Designing a minibinder against Acinetobacter TusB/DsrH

An arginine near the end of the target's chain offers a binder both a positive charge and a stretch of strand backbone for hydrogen bonding. Beside that strand lies a helix bearing aromatic, aliphatic and polar side chains. The target is the sulfur relay protein TusB/DsrH from Acinetobacter, and the binder is an 83-residue miniprotein. Every structure here, and every gain, loss or lack of change, is a computed estimate and not a measurement.

Target sequence: MENQIYLIQSDYLKTQIHLSSLSQIADKTDPIILMGEAALHYNSSSLHIFENVYVLQADKLLVNMEMLPSNLKFIDYQQFAKIILQSKHCIRLN

Starting binder: NKTLKELRAEARAILREILEEVDKEAESAEEKAQLLLEKWKSNPRFRELMRAIIELEESGEINYYEDGPEAILFDIAKRQILQ

The two are predicted to dock like this:
């Protein structure tokens, strides 16, 4: 089975709503990519069930490296493209 | 003067051509991603179009948010061009 990729590109407040919805509809193996202000939610309890949460290296300044959740990984643009190329299903939440 | 829609259509067509080349030249997703980034960065027309698109979208405060892998790869290319 192919995973569904979720890209979260909303502002800080709207991201909270998206993450609540995501915890109800996404599989724990589905990749979750936090972009821009959405990365400020990197340690949200709504994300704890997911095996793979990604933040772009470009957004690294938004994340406290000393409080990094074990399921969170930083990716560069090449790794981002690789993840997208591995799936036929991508949904953007903005 | 080409419209933003026309510029995006041309850039999407070039991206599609590059993706076809990548599919023929590489097998793994890792190799494809590497080759894809190299090809779009080294394509002068694609770079020219993407810069023009970025400028128009910022000046007009226009956001094109499309779903699907090709649309997301297009957005990755835009972000890569800005580096």
């Amino acid at each position: 089975m192919e995973n569904q990729i979720y890209l979260i590109q909303s502002d800080y407040l709207k991201t909270q709503i998206h993450l609540s919805s995501l915890s109800q509809i996404a599989d724990k193996t589905d990749p979750i990519i936090l972009m821009g202000e959405a990365a400020l939610h990197y340690n949200s309890s709504s994300l704890h069930i997911f095996e793979n949460v990604y933040v772009l290296q470009a957004d690294k300044l938004l994340v406290n490296m000393e409080m990094l959740p074990s399921n969170l990984k930083f990716i560069d643009y090449q790794q981002f493209a690789k993840i997208i190329l591995q799936s036929k299903h991508c949904i953007r939440l903005n | 003067n080409k419209t933003l829609k026309e510029l995006r259509a041309e850039a999407r067509a070039i991206l599609r051509e590059i993706l076809e080349e990548v599919d023929k030249e590489a097998e793994s997703a890792e190799e494809k991603a590497q080759l894809l980034l190299e090809k779009w960065k080294s394509n002068p027309r694609f770079r020219e179009l993407m810069r023009a698109i970025i400028e128009l979208e910022e000046s007009g405060e226009i956001n094109y948010y499309e779903d699907g892998p090709e649309a997301i790869l297009f957005d990755i290319a835009k972000r890569q061009i800005l580096q």

In the starting model, binder helices 2 and 4 lie against the target helix that runs through Tyr77, Ala81 and Ile84. The binder loop leading into helix 4 meets the target strand at Cys90 and Arg92. Each trial edits the binder and is compared with the parent sequence, meaning the best design up to that point.

Trial 1. Ala33Met + Gln83Leu is predicted to be very harmful. In the parent sequence, Ala33 of helix 2 nestles against the target's Gln78, Ala81 and Lys82, while Gln83, at the binder's tip, touches target Tyr77. The variant cannot be placed reliably on the target. Methionine may be too long for the space alanine occupies, but the two edits cannot be judged separately.

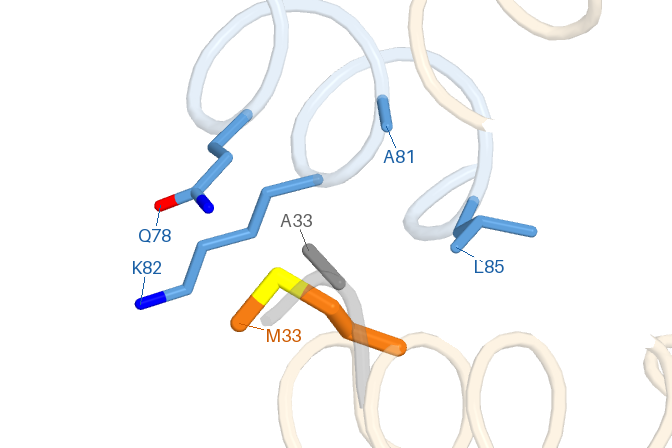
Ala33Met beside target Gln78, Ala81, Lys82 and Leu85, with the old side chain gray, the new one orange and target residues blue. Dashes in these pictures mark polar contacts in a single prediction; the text goes by what most predictions agree on, which may be fewer bonds.

Trial 2. Gln80Ala is predicted to be helpful. This helix 4 position rests against target Tyr77 both before and after, and elsewhere a backbone hydrogen bond between binder Gly68 and target Cys90 disappears. The contacts alone do not explain the gain, though alanine favors helices and may meet the ring without the cost of immobilizing a long polar side chain. The edit joins the parent sequence.

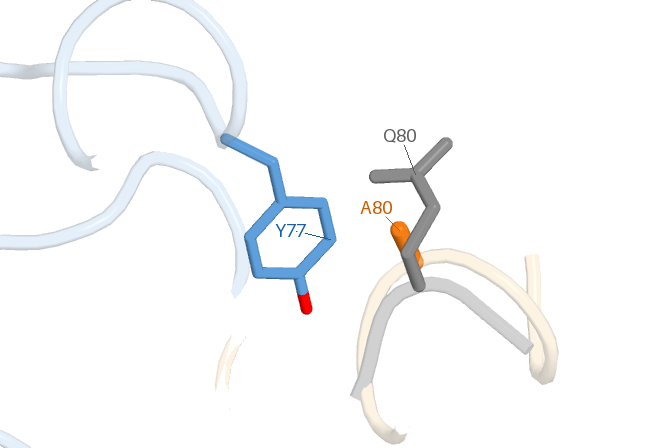
Gln80Ala next to target Tyr77.

Trial 3. Glu66Gln is predicted to do considerable harm. Glu66, in the binder's loop, hydrogen bonds through its backbone to target Arg92, whereas glutamine only grazes that residue. Binder Tyr65 and Asp67 lose their contacts with Arg92 too. Since the edit keeps the shape and removes the charge, attraction to the arginine may be what keeps this loop in place. Glu66 stays.

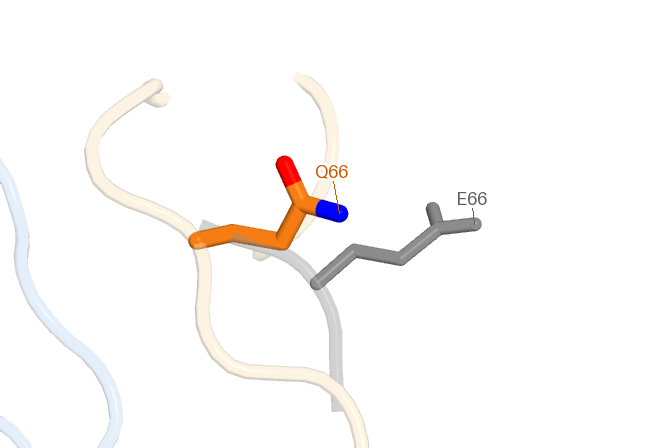
Glu66Gln, with the old binder laid onto the new pose and no target residue near enough to draw.

Trial 4. Ala29Tyr + Ile76Phe is predicted to be strongly harmful. In helix 2, the tyrosine keeps alanine's contact with target Gln86 and adds Leu85. In helix 4, the phenylalanine still meets target Tyr77 and Phe80 but trades Ala81 for Leu56. The Gly68 bond to target Cys90 returns and binder Leu73 reaches Leu85, while binder Arg79 leaves Tyr77. The larger rings seem to shift the fit between the helices, and either could be responsible.

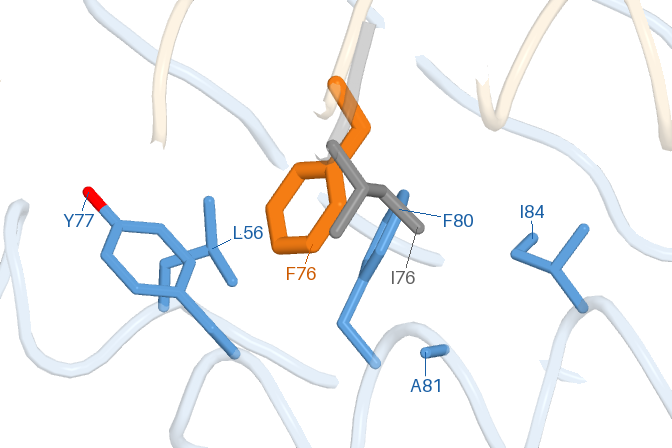
Ile76Phe among target Leu56, Tyr77, Phe80, Ala81 and Ile84.

Trial 5. For Ala29Phe + Glu30Lys, the predicted effect is severely harmful. Ala29 normally touches target Gln86, and Glu30 forms a salt bridge with target Lys82. No dependable binding arrangement emerges for the variant. Putting lysine opposite lysine plausibly turns attraction into repulsion, although the ring at position 29 may contribute as well.

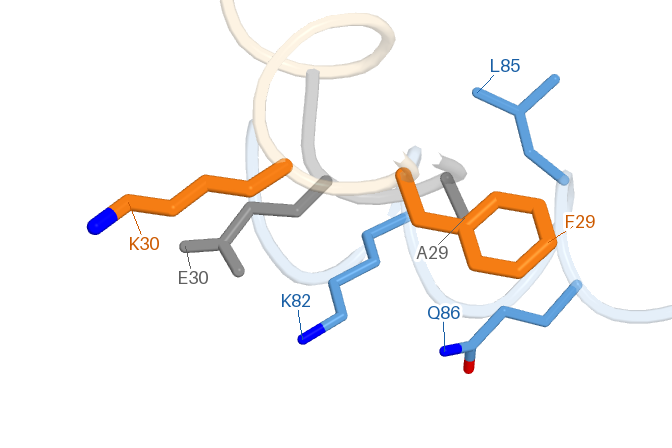
Ala29Phe + Glu30Lys near target Lys82, Leu85 and Gln86, with the variant laid onto the earlier design's pose.

Trial 6. Glu66Trp + Leu73Trp + Arg79Val is predicted to be highly harmful. These edits replace the loop glutamate bonded to target Arg92, the helix 4 leucine against Ala81 and Ile84, and the helix 4 arginine lying along Met35 and Tyr77. The modelled complex becomes too uncertain to read. Lost charge, added bulk and shortened reach are all possible causes.

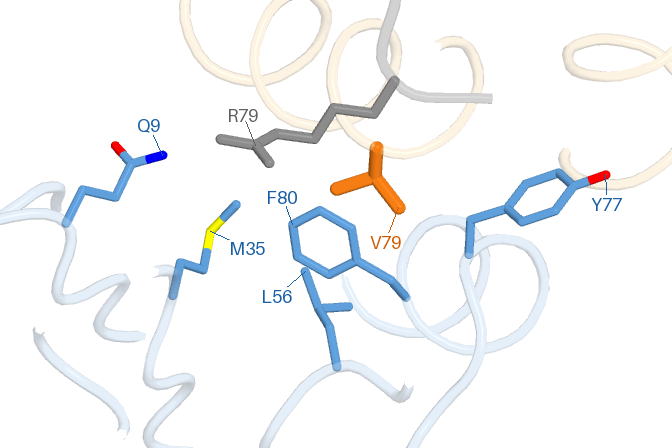
Arg79Val with target Gln9, Met35, Leu56, Tyr77 and Phe80.

Trial 7. Asp67Glu is predicted to be very harmful. The loop's aspartate hydrogen bonds to the backbone of target Arg92, but glutamate merely brushes Cys90. Binder Tyr65 loses Arg92 and Asn94, and the distant salt bridge from Glu30 to target Lys82 breaks, although binder Leu73 gains Leu85. The charge is unchanged, so the extra methylene probably puts the bonding group out of register with the strand.

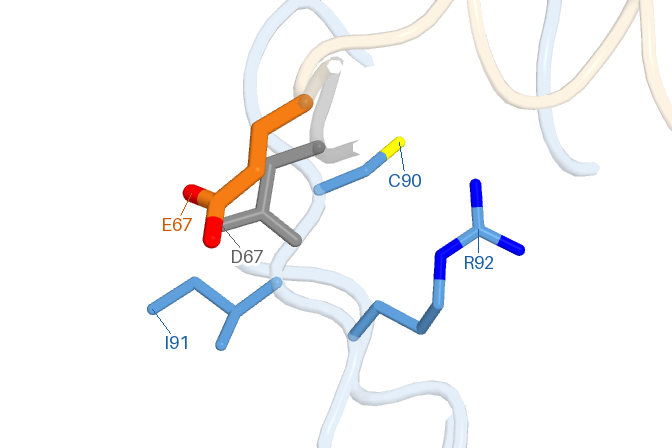
Asp67Glu beside target Cys90, Ile91 and Arg92.

Trial 8. Ile76Val is also predicted to be markedly harmful. Isoleucine reaches from helix 4 to target Tyr77, Phe80 and Ala81, while valine keeps the aromatic partners and loses Ala81. Removing a single carbon likely leaves a gap in a closely fitted hydrophobic patch. The parent sequence keeps Ile76.

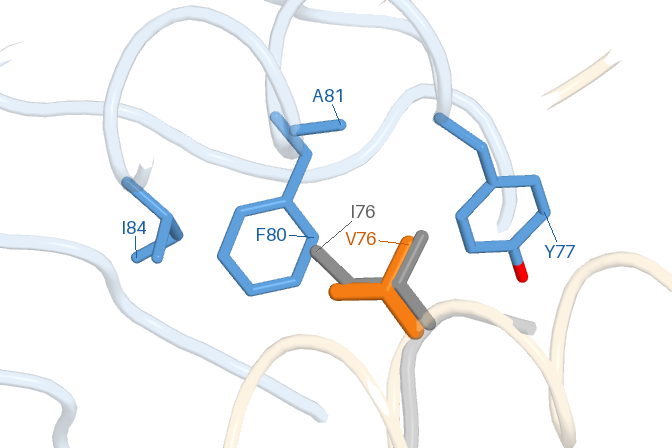
Ile76Val facing target Tyr77, Phe80, Ala81 and Ile84.

Trial 9. The prediction for Lys32Glu is strongly harmful. Lys32 of helix 2 only skims target Leu85, and glutamate actually makes fuller contact, so the contacts do not account for the loss. The reversed charge might be unfavorable within the binder or beside the greasy leucine.

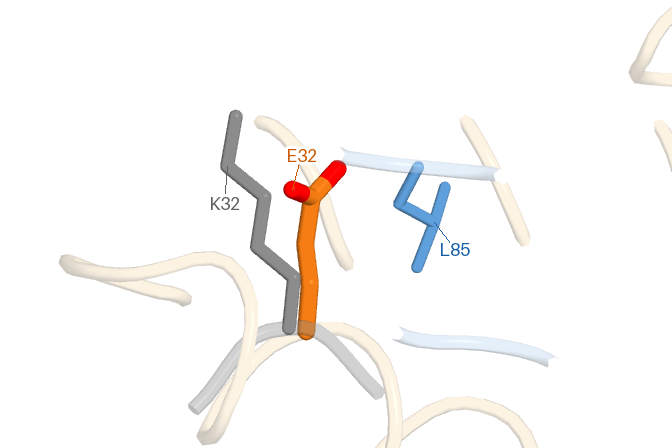
Lys32Glu next to target Leu85.

Trial 10. Asp67Glu + Ile72Arg is predicted to be very harmful. Along with Asp67 and its bond to the target's Arg92 backbone, it replaces the helix 4 isoleucine that sits among target Leu7, Phe80, Ile84 and Cys90. The variant finds no convincing position on the target. Burying a charge in that hydrophobic pocket should be costly, but Asp67Glu is damaging by itself, so the arginine's share is unknown.

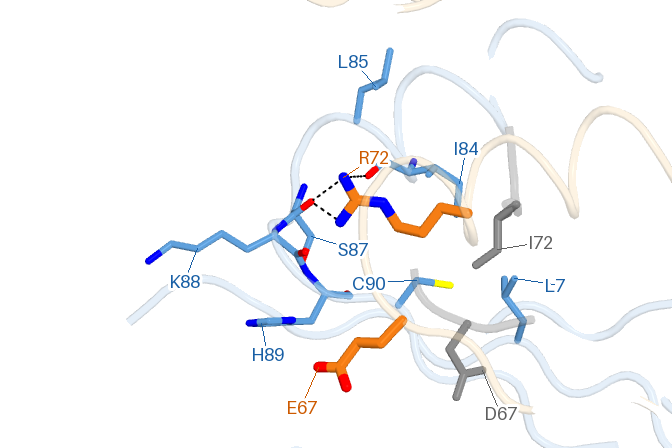
Ile72Arg + Asp67Glu with target Leu7, Ile84, Lys88, His89 and Cys90.

Trial 11. Pro69Gln + Leu73Phe is predicted to do substantial harm. At the start of helix 4, proline's contacts with target Lys88 and Cys90 give way to a hydrogen bond from glutamine to the Ile84 backbone. Phenylalanine keeps leucine's partners, Ala81 and Ile84, and adds Leu85. Binder Ala71 and Asp75 gain hydrogen bonds to target Arg92 and Gln9, respectively, while Ala29 loses Gln86. These mostly added contacts do not explain the outcome, though the ring may wedge the helices into a poorer fit.

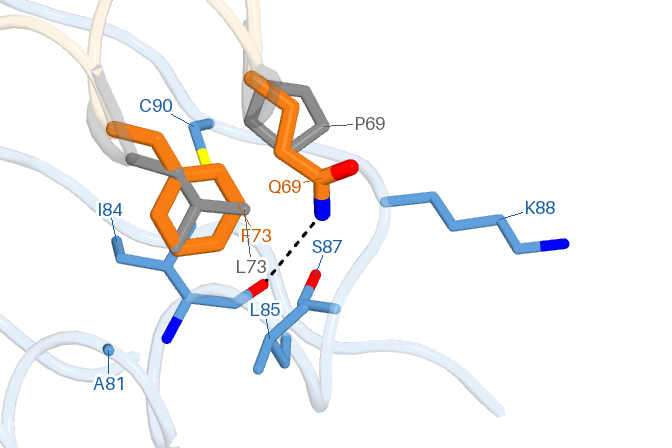
Leu73Phe + Pro69Gln near target Ala81, Ile84, Leu85, Lys88 and Cys90.

Trial 12. Arg79Val on its own is predicted to be highly harmful. Arginine stretches from helix 4 across target Met35 and Tyr77, whereas valine reaches only the tyrosine. Binder Leu37 and Ala80 also lose touch with Tyr77. A long side chain appears to help seat this end of the binder, and valine is a poorer helix former too.

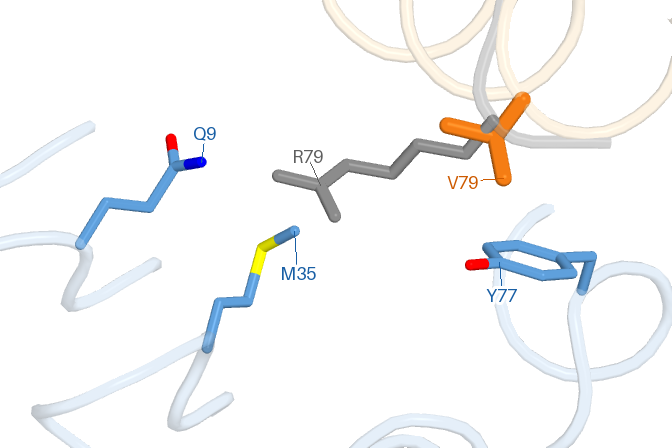
Arg79Val beside target Gln9, Met35 and Tyr77.

Trial 13. Gln34Lys + Tyr65Leu + Asp67Asn is predicted to be helpful. Lys34 in helix 2 keeps the contact with target Gln78, and Leu65 in the loop keeps those with Arg92 and Asn94. Asn67 preserves the hydrogen bond to the Arg92 backbone and now also lies against that residue. Asparagine has aspartate's length, which suggests that reach matters more than charge here. No single edit can take the credit, and all three enter the parent sequence.

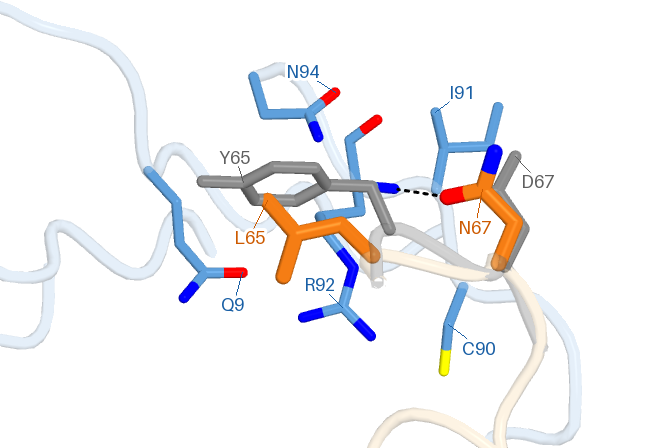
Tyr65Leu + Asp67Asn along target Gln9, Cys90, Ile91, Arg92 and Asn94.

Trial 14. Leu37Val + Glu66Asp + Ala80Asp is predicted to be harmful. In helix 2, the shorter valine keeps target Gln78 but loses Tyr77. Asp66 retains the backbone bond to Arg92, yet binder Leu65 no longer touches Arg92 or Asn94, and Asn67 loses its packing against Arg92. Asp80 still meets Tyr77, putting a negative charge by the ring. Both ends of the interface seem to loosen, and the edits cannot be separated.

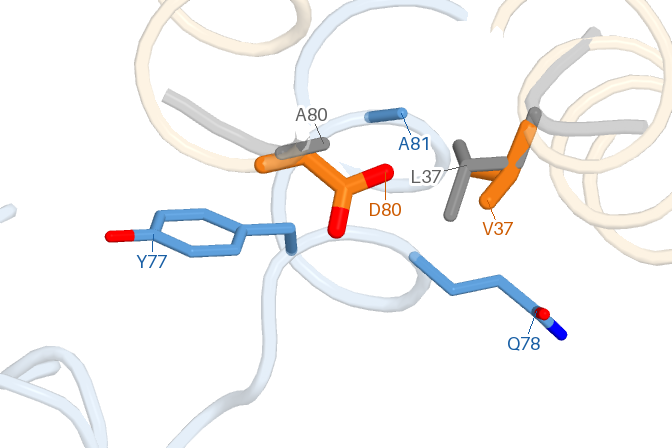
Leu37Val + Ala80Asp near target Tyr77, Gln78 and Ala81.

Trial 15. Leu19Met + Pro69Gln is predicted to be helpful. Position 19, in helix 1, has no lasting contact with the target as either residue. Gln69 exchanges proline's contact with target Cys90 for hydrogen bonds to the backbone of Ile84 and Ser87. Binder Leu36 gains target Leu85, while Ala29 loses Gln86. The glutamine may satisfy exposed backbone groups where the target helix ends, though Met19 could help indirectly. The contrast with trial 11 casts suspicion on Leu73Phe, but the backgrounds differ. Both edits are carried forward.

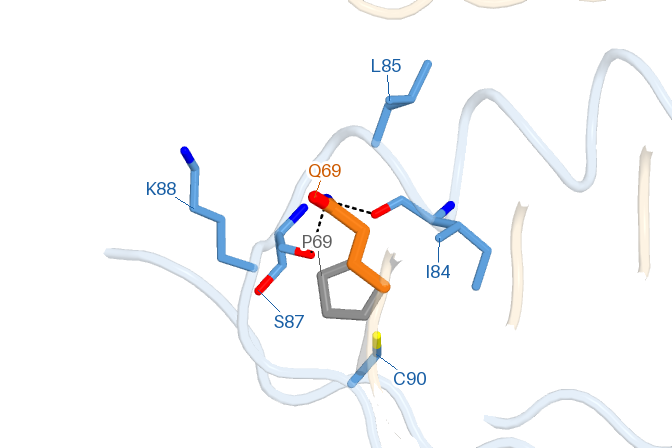
Pro69Gln beside target Ile84, Leu85, Ser87, Lys88 and Cys90.

Trial 16. Gln83Val is predicted to be harmless, with no clear benefit. The binder's last residue goes from resting on target Tyr77 to scarcely reaching it, which suggests that this edge contact matters little. The parent sequence keeps Gln83.

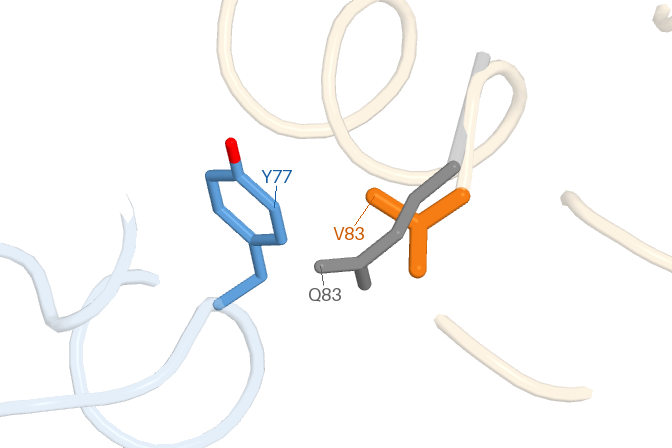
Gln83Val next to target Tyr77.

The best design is the one from trial 15, carrying Leu19Met + Gln34Lys + Tyr65Leu + Asp67Asn + Pro69Gln + Gln80Ala. It is predicted to be far better than the starting binder, and its interface is modelled with confidence.

Final binder: NKTLKELRAEARAILREIMEEVDKEAESAEEKAKLLLEKWKSNPRFRELMRAIIELEESGEINYLENGQEAILFDIAKRAILQ

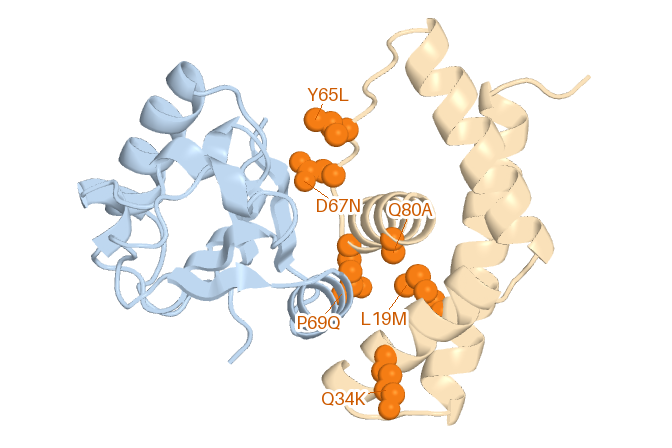
The whole final complex, with the target pale blue, the binder pale orange and side chains that differ from the start as orange spheres.

Against this target, the predictions favor a closely fitted aliphatic core. Binder Ile72, Leu73 and Ile76 cover the patch around target Phe80, Ala81 and Ile84, with a small Ala33 alongside. Around target Tyr77, they favor a long Arg79 and a small Ala80, with Leu37 also in contact and position 83 more forgiving.

The polar edges call for the right reach and charge. Target Arg92 is served by acidic Glu66, a short hydrogen-bonding residue at 67 and a salt bridge from Asp75, which no trial alters. Glu30 pairs with target Lys82, and Gln69 bonds to the backbone at the end of the target helix.

The single edits argue against shortening Ile76 or Arg79, neutralizing Glu66, lengthening position 67 or making Lys32 acidic. With less certainty, since they appear only in combinations, the predictions also disfavor bulky residues at 29, 33, 73 and 76, and positive charges at 30 and 72.